The starting design is an antibody Fv with no confidently predicted pose on its target, an AbrB/MazE/SpoVT family DNA-binding domain-containing protein from Salipaludibacillus agaradhaerens. All structures and outcomes described here come from computation, and none has been tested by experiment.

Target sequence: MENAHHLTLINTHLTCTFSRHQTVRLPYELRKKLPFLQRESVSVIFGDNQHEIKIVRPGPESYHNEMSVNKNGTIRIPSEIKKFMSIKEGDVLSIFLFHNHEGLVLYRC

Starting Fv: VH: EVQLVQSGAEVKKPGASVKVSCKASGYTFTSYAISWVRQAPGQRLEWMGYIRPGNGKTKYNEKFTGRVTITRDTSASTAYMELSSLRSEDTAVYYCARNKRLPMPSGSDILEYWGQGTLVTVSS VL: DIQMTQSPSSLSASVGDRVTITCRASQDIRQYVNWYQQKPGKAPKLLLYYTKLLQSGVPSRFSGSGSGTDYTLTISSLQPEDFATYFCQQMKSYPTTFGGGTKVEIK

In silico complex, binder last:
Amino acid sequence: MENAHHLTLINTHLTCTFSRHQTVRLPYELRKKLPFLQRESVSVIFGDNQHEIKIVRPGPESYHNEMSVNKNGTIRIPSEIKKFMSIKEGDVLSIFLFHNHEGLVLYRC
Amino acid sequence: EVQLVQSGAEVKKPGASVKVSCKASGYTFTSYAISWVRQAPGQRLEWMGYIRPGNGKTKYNEKFTGRVTITRDTSASTAYMELSSLRSEDTAVYYCARNKRLPMPSGSDILEYWGQGTLVTVSS
Amino acid sequence: DIQMTQSPSSLSASVGDRVTITCRASQDIRQYVNWYQQKPGKAPKLLLYYTKLLQSGVPSRFSGSGSGTDYTLTISSLQPEDFATYFCQQMKSYPTTFGGGTKVEIK
């Protein structure tokens, strides 16, 4: 399967940076517009390849993968994803939105 | 130290049922799914299903539809697999295994720690 | 169900050899593959998960790679304790399914 949802992704033209604490901070412009990011937690999971991270609303099957969303929009990235993608401090990730607005893809070229 | 200790070998006649236990220790039992997998002599491994001990939710391989029941007793940190209407082709070693927790989409069935196996022999 | 086809079914190699074992899935499994080692009379042992992530305590001579339908397990320098059967598992779709195994014999 090419996409988990068979959906065209929407380029937000926003970015976030991977920190030395293994976190990303989502821009306020994005967070204020997306209801699923205004909850206490999200599910942070592997993307479809080594360039992508998916961030989705938690569901019945995802509570093992839940990450807190801090007040300033900071989300911790699981160590296994960091290893799989070889992400380093300072790496910039482009932010894409699912067409249904219920998830994000963080993409590193 | 994570351990999964299974009940002993069983000999059964066709048409009978078997219930294999899997006692977990060294971790929080309710935090990890337990899978059941079997291996017939000289054959590949077959996944039978899993249970999430925290809420009792199960998923089964439809190959075993109507014959397999996976349960748990949280107070005893023990999972159980019952296979009914046994046939000779059900002769196998039955394993329990603890699923690894990863940031995966649903269905992350990485079998991290394994029980020692329980031989079930079905013969007339 | 997704079928997993392993090759070769068996091989013989010398200590120090590089060994490569292949699994082919009947459809794209998007990196959702794990690798196990099983010695006679023993339960399987997890080696690699999600294509290439090394399980804790597994020696670094074991590595994994692949994409789409084709995946490999590599042992960079075979050791005497690596005599075993190796098999893959897809976890892309239920039921999760396993390869038929590759028996590695030391010459």

The prefixes H: and L: mark the binder's heavy and light chains, and residues without a prefix belong to the target. Numbering runs sequentially along each chain rather than following an antibody scheme. Each mutant is made from, and compared with, the template, meaning the best design so far.

## Mutant 1: H:Pro105 to Arg

This swap replaces a rigid proline in CDR-H3 with a long, positively charged side chain. Because the template has no settled pose, the proline has no known partners. The predicted verdict is that the swap destabilizes binding, and it is dropped. The mutant has no reliable pose either, so contacts cannot explain the loss.

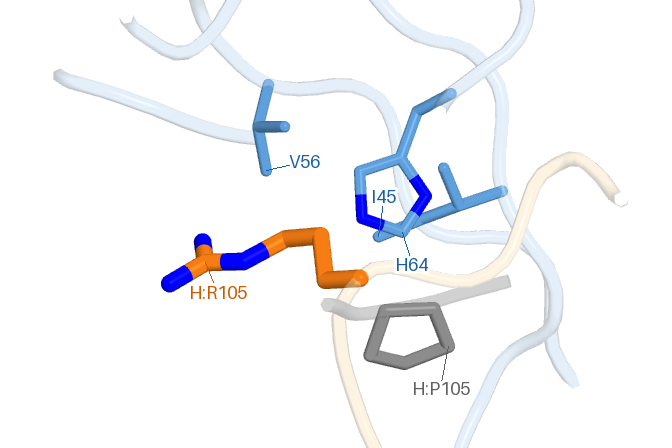
H:Pro105 to Arg near Ile45, Val56 and His64, with the old side chain in gray, the new one in orange and target residues in blue. The close-ups each come from a single predicted structure, whose polar contacts are dashed; a bond that most other predictions lack is treated as absent in the text.

## Mutant 2: H:Arg101 to Lys

H:Arg101, also in CDR-H3, has no assignable contacts, and lysine keeps its charge while giving up the broad guanidinium group. Against the template, the computed outcome is a wash. The pose remains uncertain, so little can be inferred about the position, and the arginine stays.

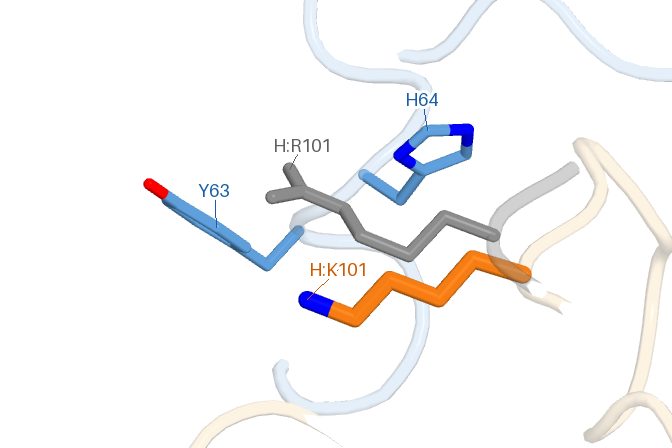
H:Arg101 to Lys, shown with Tyr63 and His64.

## Mutant 3: H:Met104 to Tyr

A flexible methionine in CDR-H3, again without defined partners, gives way to a bulky aromatic ring. Relative to the template, this mutant is predicted to bind worse, and it is set aside. No dependable pose emerges to show why.

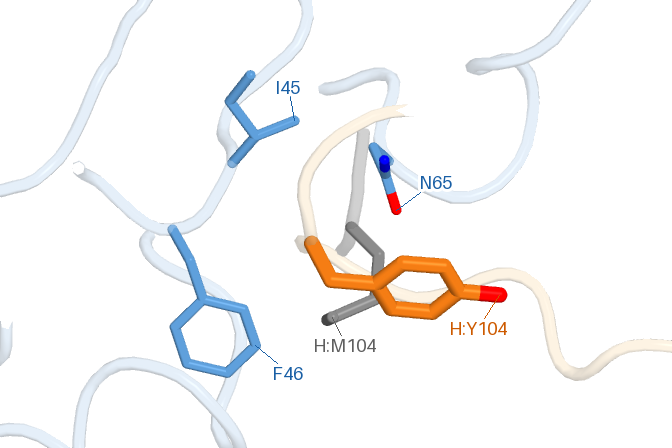
H:Met104 to Tyr, shown with Ile45, Phe46 and Asn65.

## Mutant 4: H:Ala33 to Pro and H:Met104 to Ala

One swap puts a proline into CDR-H1, and the other trims a CDR-H3 side chain to a methyl group. Neither original residue has an established contact. Predicted affinity improves over the template, and both swaps are carried forward.

The Fv now takes a defined position on the target. H:Pro33 only grazes Tyr63, while the backbone of H:Ala104 forms a hydrogen bond with Asn65. A small side chain may let the loop approach closely, which would fit the poorer showing of tyrosine here, and the proline may stiffen CDR-H1. Since the swaps arrive together, neither can be given the credit.

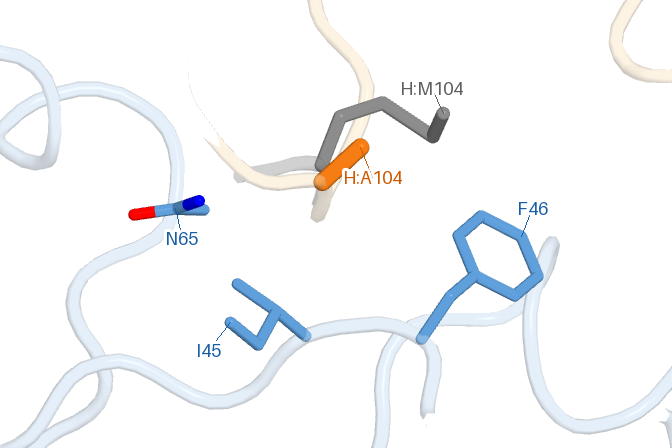
H:Met104 to Ala, shown with Ile45, Phe46 and Asn65.

## Mutant 5: H:Arg101 to Lys

The swap of mutant 2 returns on the current template, where H:Arg101 rests against His64 in a target helix. This time the call is that predicted binding goes up, and the mutant becomes the template.

H:Lys101 rests against the same histidine, so the contacts do not account for the gain. Its slimmer tip may fit more easily once the loop is seated. A swap that looks neutral in a design without a defined pose can evidently matter in one that has it.

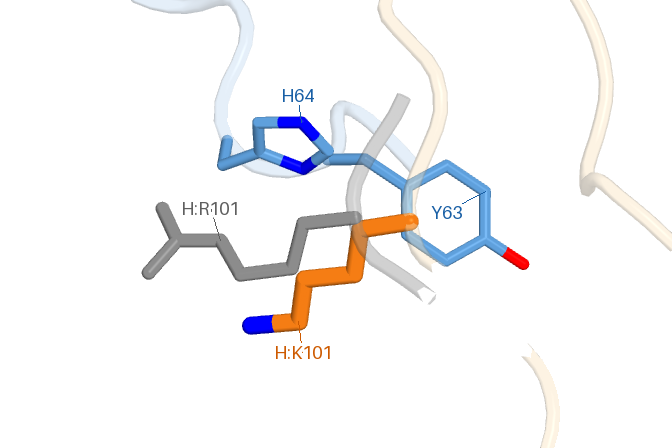
H:Arg101 to Lys in the later template, shown with Tyr63 and His64.

## Mutant 6: H:Ile110 to Val

H:Ile110 lies toward the end of CDR-H3 and makes no sustained contact with the target. Valine keeps its branching but is one carbon shorter. The mutant is expected to bind more avidly than the template, and the swap is kept. H:Val110 also stays clear of the target, so any benefit is presumably indirect, perhaps through the way the loop packs within the Fv.

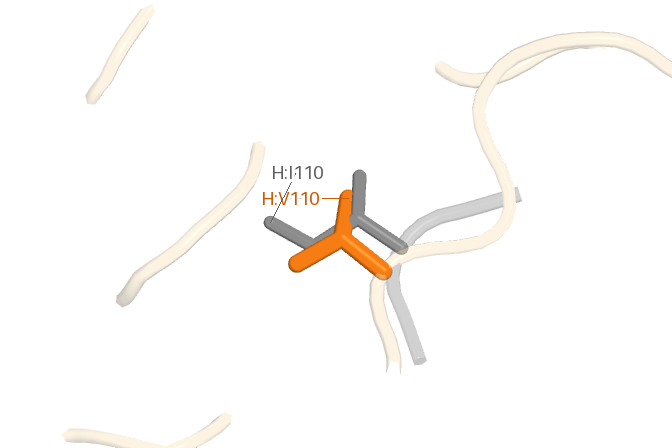
H:Ile110 to Val, with no target residue near enough to be drawn.

## Mutant 7: H:Pro103 to His and L:Lys52 to Met

H:Pro103 in CDR-H3 forms a main-chain hydrogen bond with the backbone of Phe46, on a target strand, and nestles against Phe46, Pro78, Glu80 and Ile81. L:Lys52 in CDR-L2 hydrogen-bonds to Gln50 and the backbone of Phe84, and also lies against Phe84. Together, the swaps are predicted to be strongly destabilizing for binding, and both are rejected.

The model can no longer place the Fv with confidence. Histidine is larger and more polar than proline, and methionine lacks the amino group with which lysine donates hydrogen bonds. Either could be responsible, and this mutant cannot separate them.

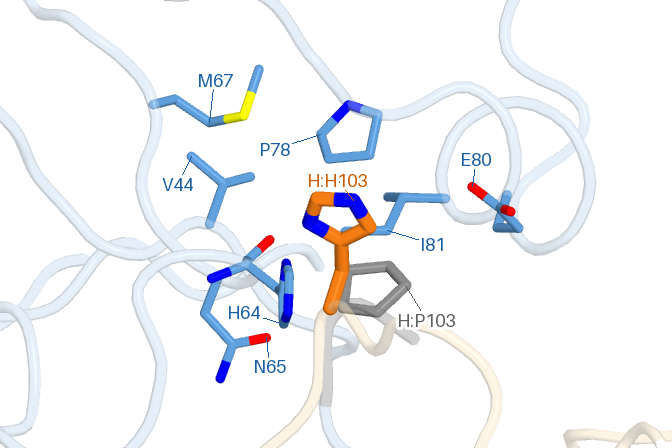
H:Pro103 to His, shown with Val44, His64, Asn65, Met67, Pro78, Glu80 and Ile81.

## Mutant 8: H:Leu102 to Ile

H:Leu102 in CDR-H3 leans on Phe46, and its backbone hydrogen-bonds to His64. Isoleucine moves the side-chain branch closer to the main chain. The modelled binding comes out even with the template, so leucine is retained.

H:Ile102 keeps the hydrogen bond but loses touch with Phe46, which L:Leu53 now contacts instead. That exchange of one hydrophobic contact for another may explain why so little changes.

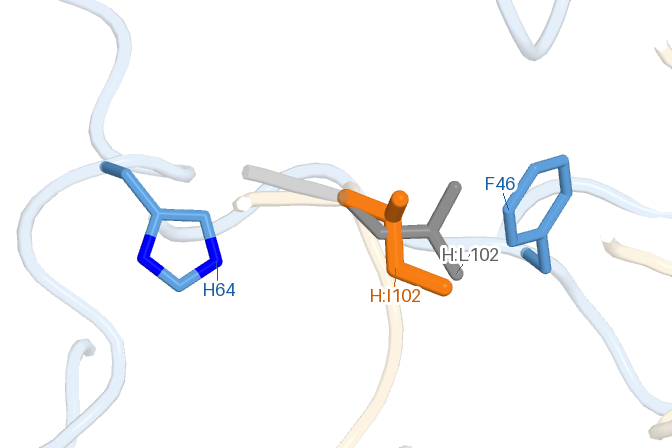
H:Leu102 to Ile, shown with Phe46 and His64.

## Mutant 9: L:Tyr49 to Arg

L:Tyr49, a framework residue just before CDR-L2, lies against Glu80 in a target helix. Arginine brings a charge opposite to that of the glutamate. Compared with the template, the mutant is predicted to bind less well, and the tyrosine stays.

L:Arg49 does form a salt bridge with Glu80, but it also comes close to the positive Lys83. Meanwhile Glu80 gains a contact with H:Leu102 and loses one with L:Leu53. Repulsion from Lys83 and the loss of the aromatic ring plausibly outweigh the new ion pair.

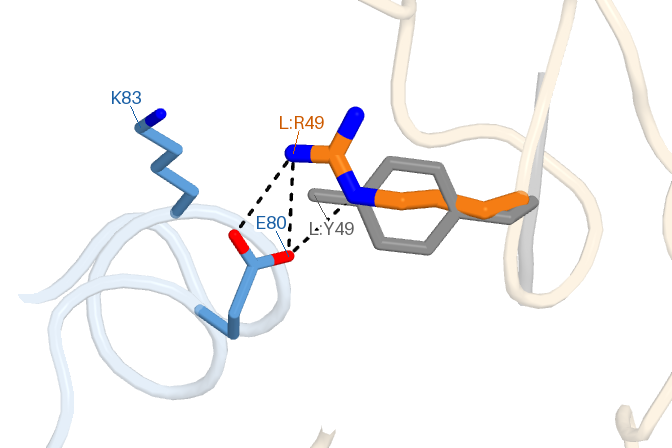
L:Tyr49 to Arg, shown with Glu80 and Lys83.

## Mutant 10: L:Lys52 to Trp

Here the CDR-L2 lysine is changed alone, exchanging the side chain that hydrogen-bonds to Gln50 and the Phe84 backbone for a large indole. Computed affinity declines steeply from the template, and the swap is discarded.

L:Trp52 packs against Gln50 and Phe84 but hydrogen-bonds to neither. In CDR-H3, H:Ala104 gains contact with Phe46, while the backbone bond from H:Leu102 to His64 disappears. The site seems to need a slender hydrogen-bond donor more than a hydrophobic surface, a reading that also fits the methionine of mutant 7.

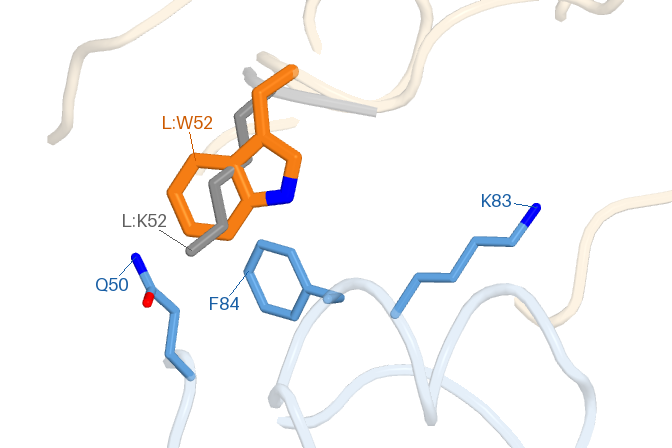
L:Lys52 to Trp, shown with Gln50, Lys83 and Phe84.

## Mutant 11: L:Tyr49 to Asp

The framework tyrosine that covers Glu80 now becomes a short, negatively charged residue. The call is that predicted binding is sharply down, so the template is unchanged.

L:Asp49 makes no lasting contact with the target. It probably lacks the reach to replace the ring, and it carries the same charge as Glu80. With both charges faring worse than tyrosine, a neutral aromatic side chain appears better suited to this patch, where an acid and a base sit side by side.

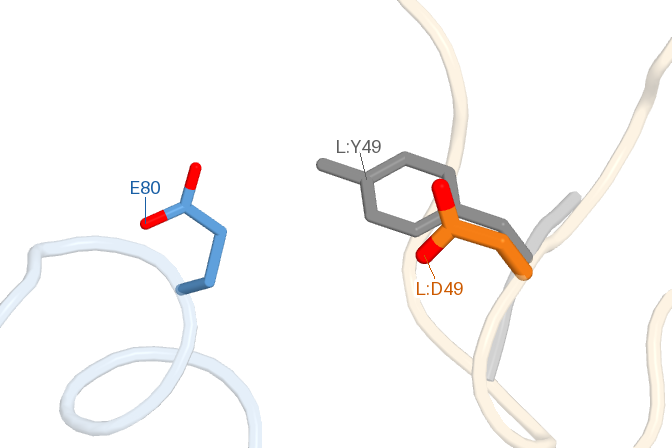
L:Tyr49 to Asp, shown with Glu80.

## Mutant 12: H:Pro103 to Ile

The proline seated among Phe46, Pro78, Glu80 and Ile81 is replaced by a branched hydrophobic residue with a freer backbone. This mutant is expected to bind less avidly than the template and is not kept.

H:Ile103 preserves the main-chain bond to Phe46 and packs on Phe46, Asn65 and Glu80, but it leaves Pro78 and Ile81, and the pose shifts. The backbones of H:Thr30 and H:Gly54 gain hydrogen bonds to Tyr63, and H:Asn55 gains one to Glu61. However, H:Arg52 loses its salt bridge to Glu61, and H:Leu102 loses its hold on both Phe46 and His64. Hydrophobicity alone seems insufficient here, and proline's compact ring probably helps set the position of the whole Fv.

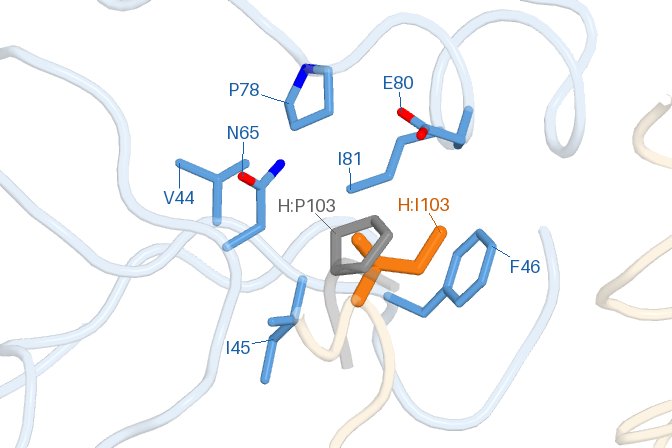
H:Pro103 to Ile, shown with Val44, Ile45, Phe46, Asn65, Pro78, Glu80 and Ile81.

## Mutant 13: L:Tyr50 to Ser

L:Tyr50 in CDR-L2 sits against Phe46 and Phe84. Serine keeps a hydroxyl group but removes the ring. In the model, the swap is severely destabilizing for binding, and it is abandoned.

The mutant has no reliable pose at all. The likely reason is that the tyrosine ring joins the two phenylalanines in an aromatic cluster spanning a strand and a helix of the target, which serine is too small to do.

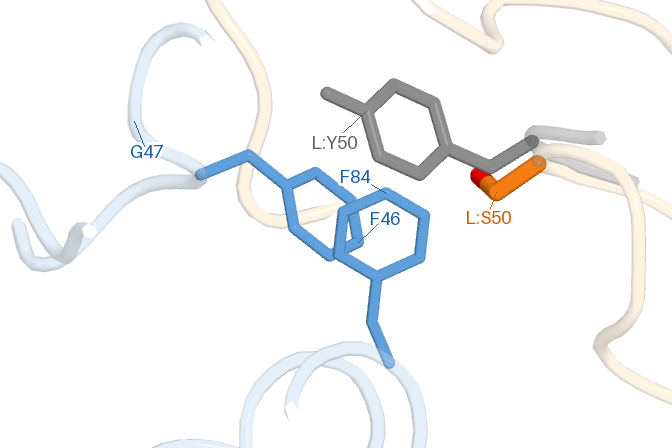
L:Tyr50 to Ser, shown with Phe46, Gly47 and Phe84.

## Mutant 14: L:Gln31 to Phe

L:Gln31 in CDR-L1 touches Phe84, and the swap exchanges its polar amide for an aromatic ring. With the template as the point of comparison, the predicted outcome is a gain, and this mutant becomes the new template.

L:Phe31 keeps the contact with Phe84 and extends to Asn49 and Gln50 in a target loop. A broad, flat ring can lie against polar side chains as well as another aromatic, so it probably covers more of this surface than glutamine does.

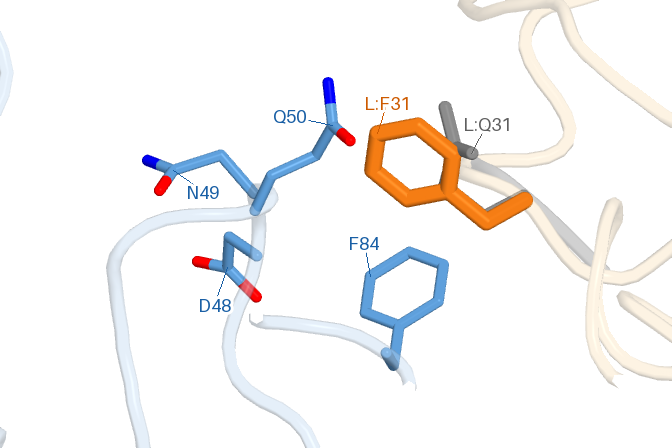
L:Gln31 to Phe, shown with Asp48, Asn49, Gln50 and Phe84.

## Mutant 15: L:Phe31 to Leu

The ring that spans Asn49, Gln50 and Phe84 is exchanged for a smaller aliphatic side chain. The mutant is predicted to bind more weakly than the template, so phenylalanine remains.

L:Leu31 still meets Asn49 and Phe84 but no longer reaches Gln50. Taken with the original glutamine, this suggests that the position rewards the size and flatness of the ring beyond simple hydrophobicity.

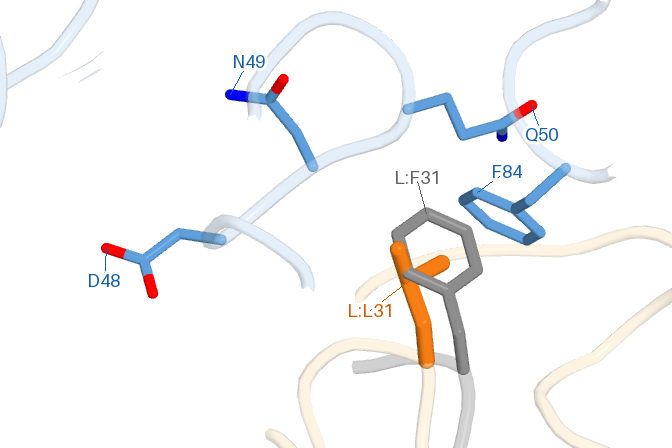
L:Phe31 to Leu, shown with Asp48, Asn49, Gln50 and Phe84.

## Mutant 16: L:Leu53 to Val

L:Leu53 in CDR-L2 lies along a target helix, touching Glu80, Lys83 and Phe84. Valine is similarly nonpolar but shorter. Predicted affinity falls below that of the template, and the swap is not adopted.

L:Val53 holds on to Lys83 and Phe84 but loses Glu80. Leucine's extra length apparently lets it cover a full turn of the helix.

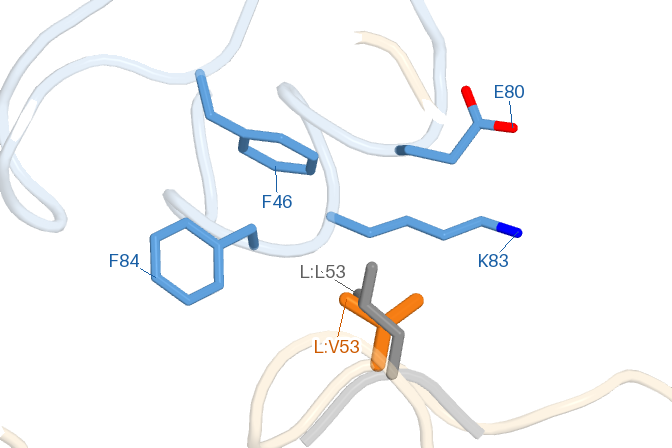
L:Leu53 to Val, shown with Phe46, Glu80, Lys83 and Phe84.

## Mutant 17: H:Pro103 to Tyr

A large aromatic residue replaces the proline that bonds to the Phe46 backbone and packs on Phe46, Pro78, Glu80 and Ile81. The call is that modelled binding is far down, and the proline stays.

The pose shifts, leaving H:Tyr103 only brushing Met67 and Glu80. The main-chain bond to Phe46 is gone, as is the bond from H:Ala104 to Asn65. Histidine, isoleucine and tyrosine are all bulkier than proline and lack its backbone constraint, so the site likely needs a compact, rigid residue, although histidine was tried only alongside another swap.

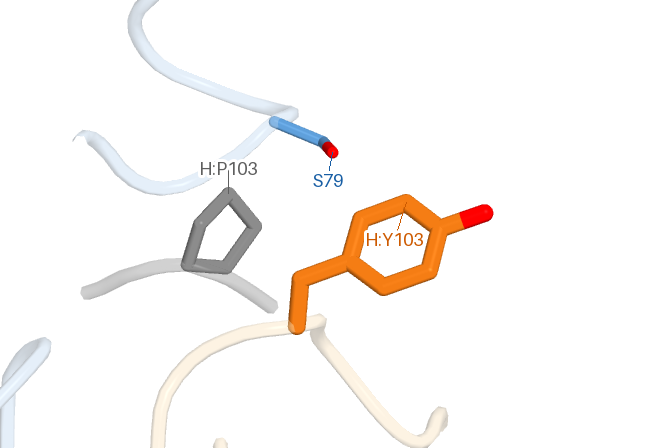
H:Pro103 to Tyr near Ser79, with the old binder superimposed on the new pose.

## What the target asks of a binder

The best design overall is mutant 14, which carries H:Ala33 to Pro, H:Arg101 to Lys, H:Met104 to Ala, H:Ile110 to Val and L:Gln31 to Phe. It is predicted to bind far better than the starting Fv, and its interface is modelled with confidence.

Final Fv: VH: EVQLVQSGAEVKKPGASVKVSCKASGYTFTSYPISWVRQAPGQRLEWMGYIRPGNGKTKYNEKFTGRVTITRDTSASTAYMELSSLRSEDTAVYYCARNKKLPAPSGSDVLEYWGQGTLVTVSS VL: DIQMTQSPSSLSASVGDRVTITCRASQDIRFYVNWYQQKPGKAPKLLLYYTKLLQSGVPSRFSGSGSGTDYTLTISSLQPEDFATYFCQQMKSYPTTFGGGTKVEIK

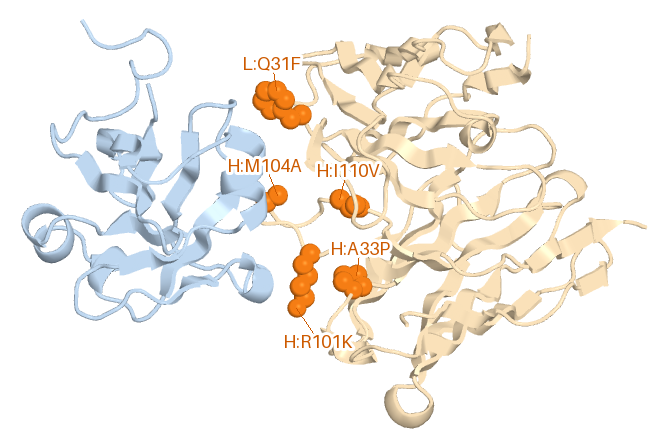
The whole final complex, with the target in pale blue, the binder in pale orange and the side chains that differ from the start as orange spheres.

The predictions favor a binder organized around Phe46 and Phe84. In CDR-H3, they favor a compact proline at H:103, bonded through its backbone to Phe46, followed by a small residue at H:104, whose backbone meets Asn65. H:Lys101 rests on His64, H:Leu102 on Phe46 and H:Pro105 on Ile45, with isoleucine tolerated at H:102. Valine is preferred at H:110, though it makes no steady contact.

On the light chain, the predictions favor aromatic rings at L:31, L:49 and L:50, a lysine at L:52 to hydrogen-bond with Gln50 and the Phe84 backbone, and a leucine at L:53 long enough to reach Glu80. Salt bridges from H:Arg52 and H:Lys57 to Glu61, and from L:Arg30 to Asp48, complete the modelled interface, though none of these residues was varied.

The swaps they disfavor add bulk at H:103 or H:104, put arginine at H:105, place either charge at L:49, trade the hydrogen bonds of L:52 for hydrophobic packing, or shrink the side chains at L:31, L:50 and L:53 that cover Phe84.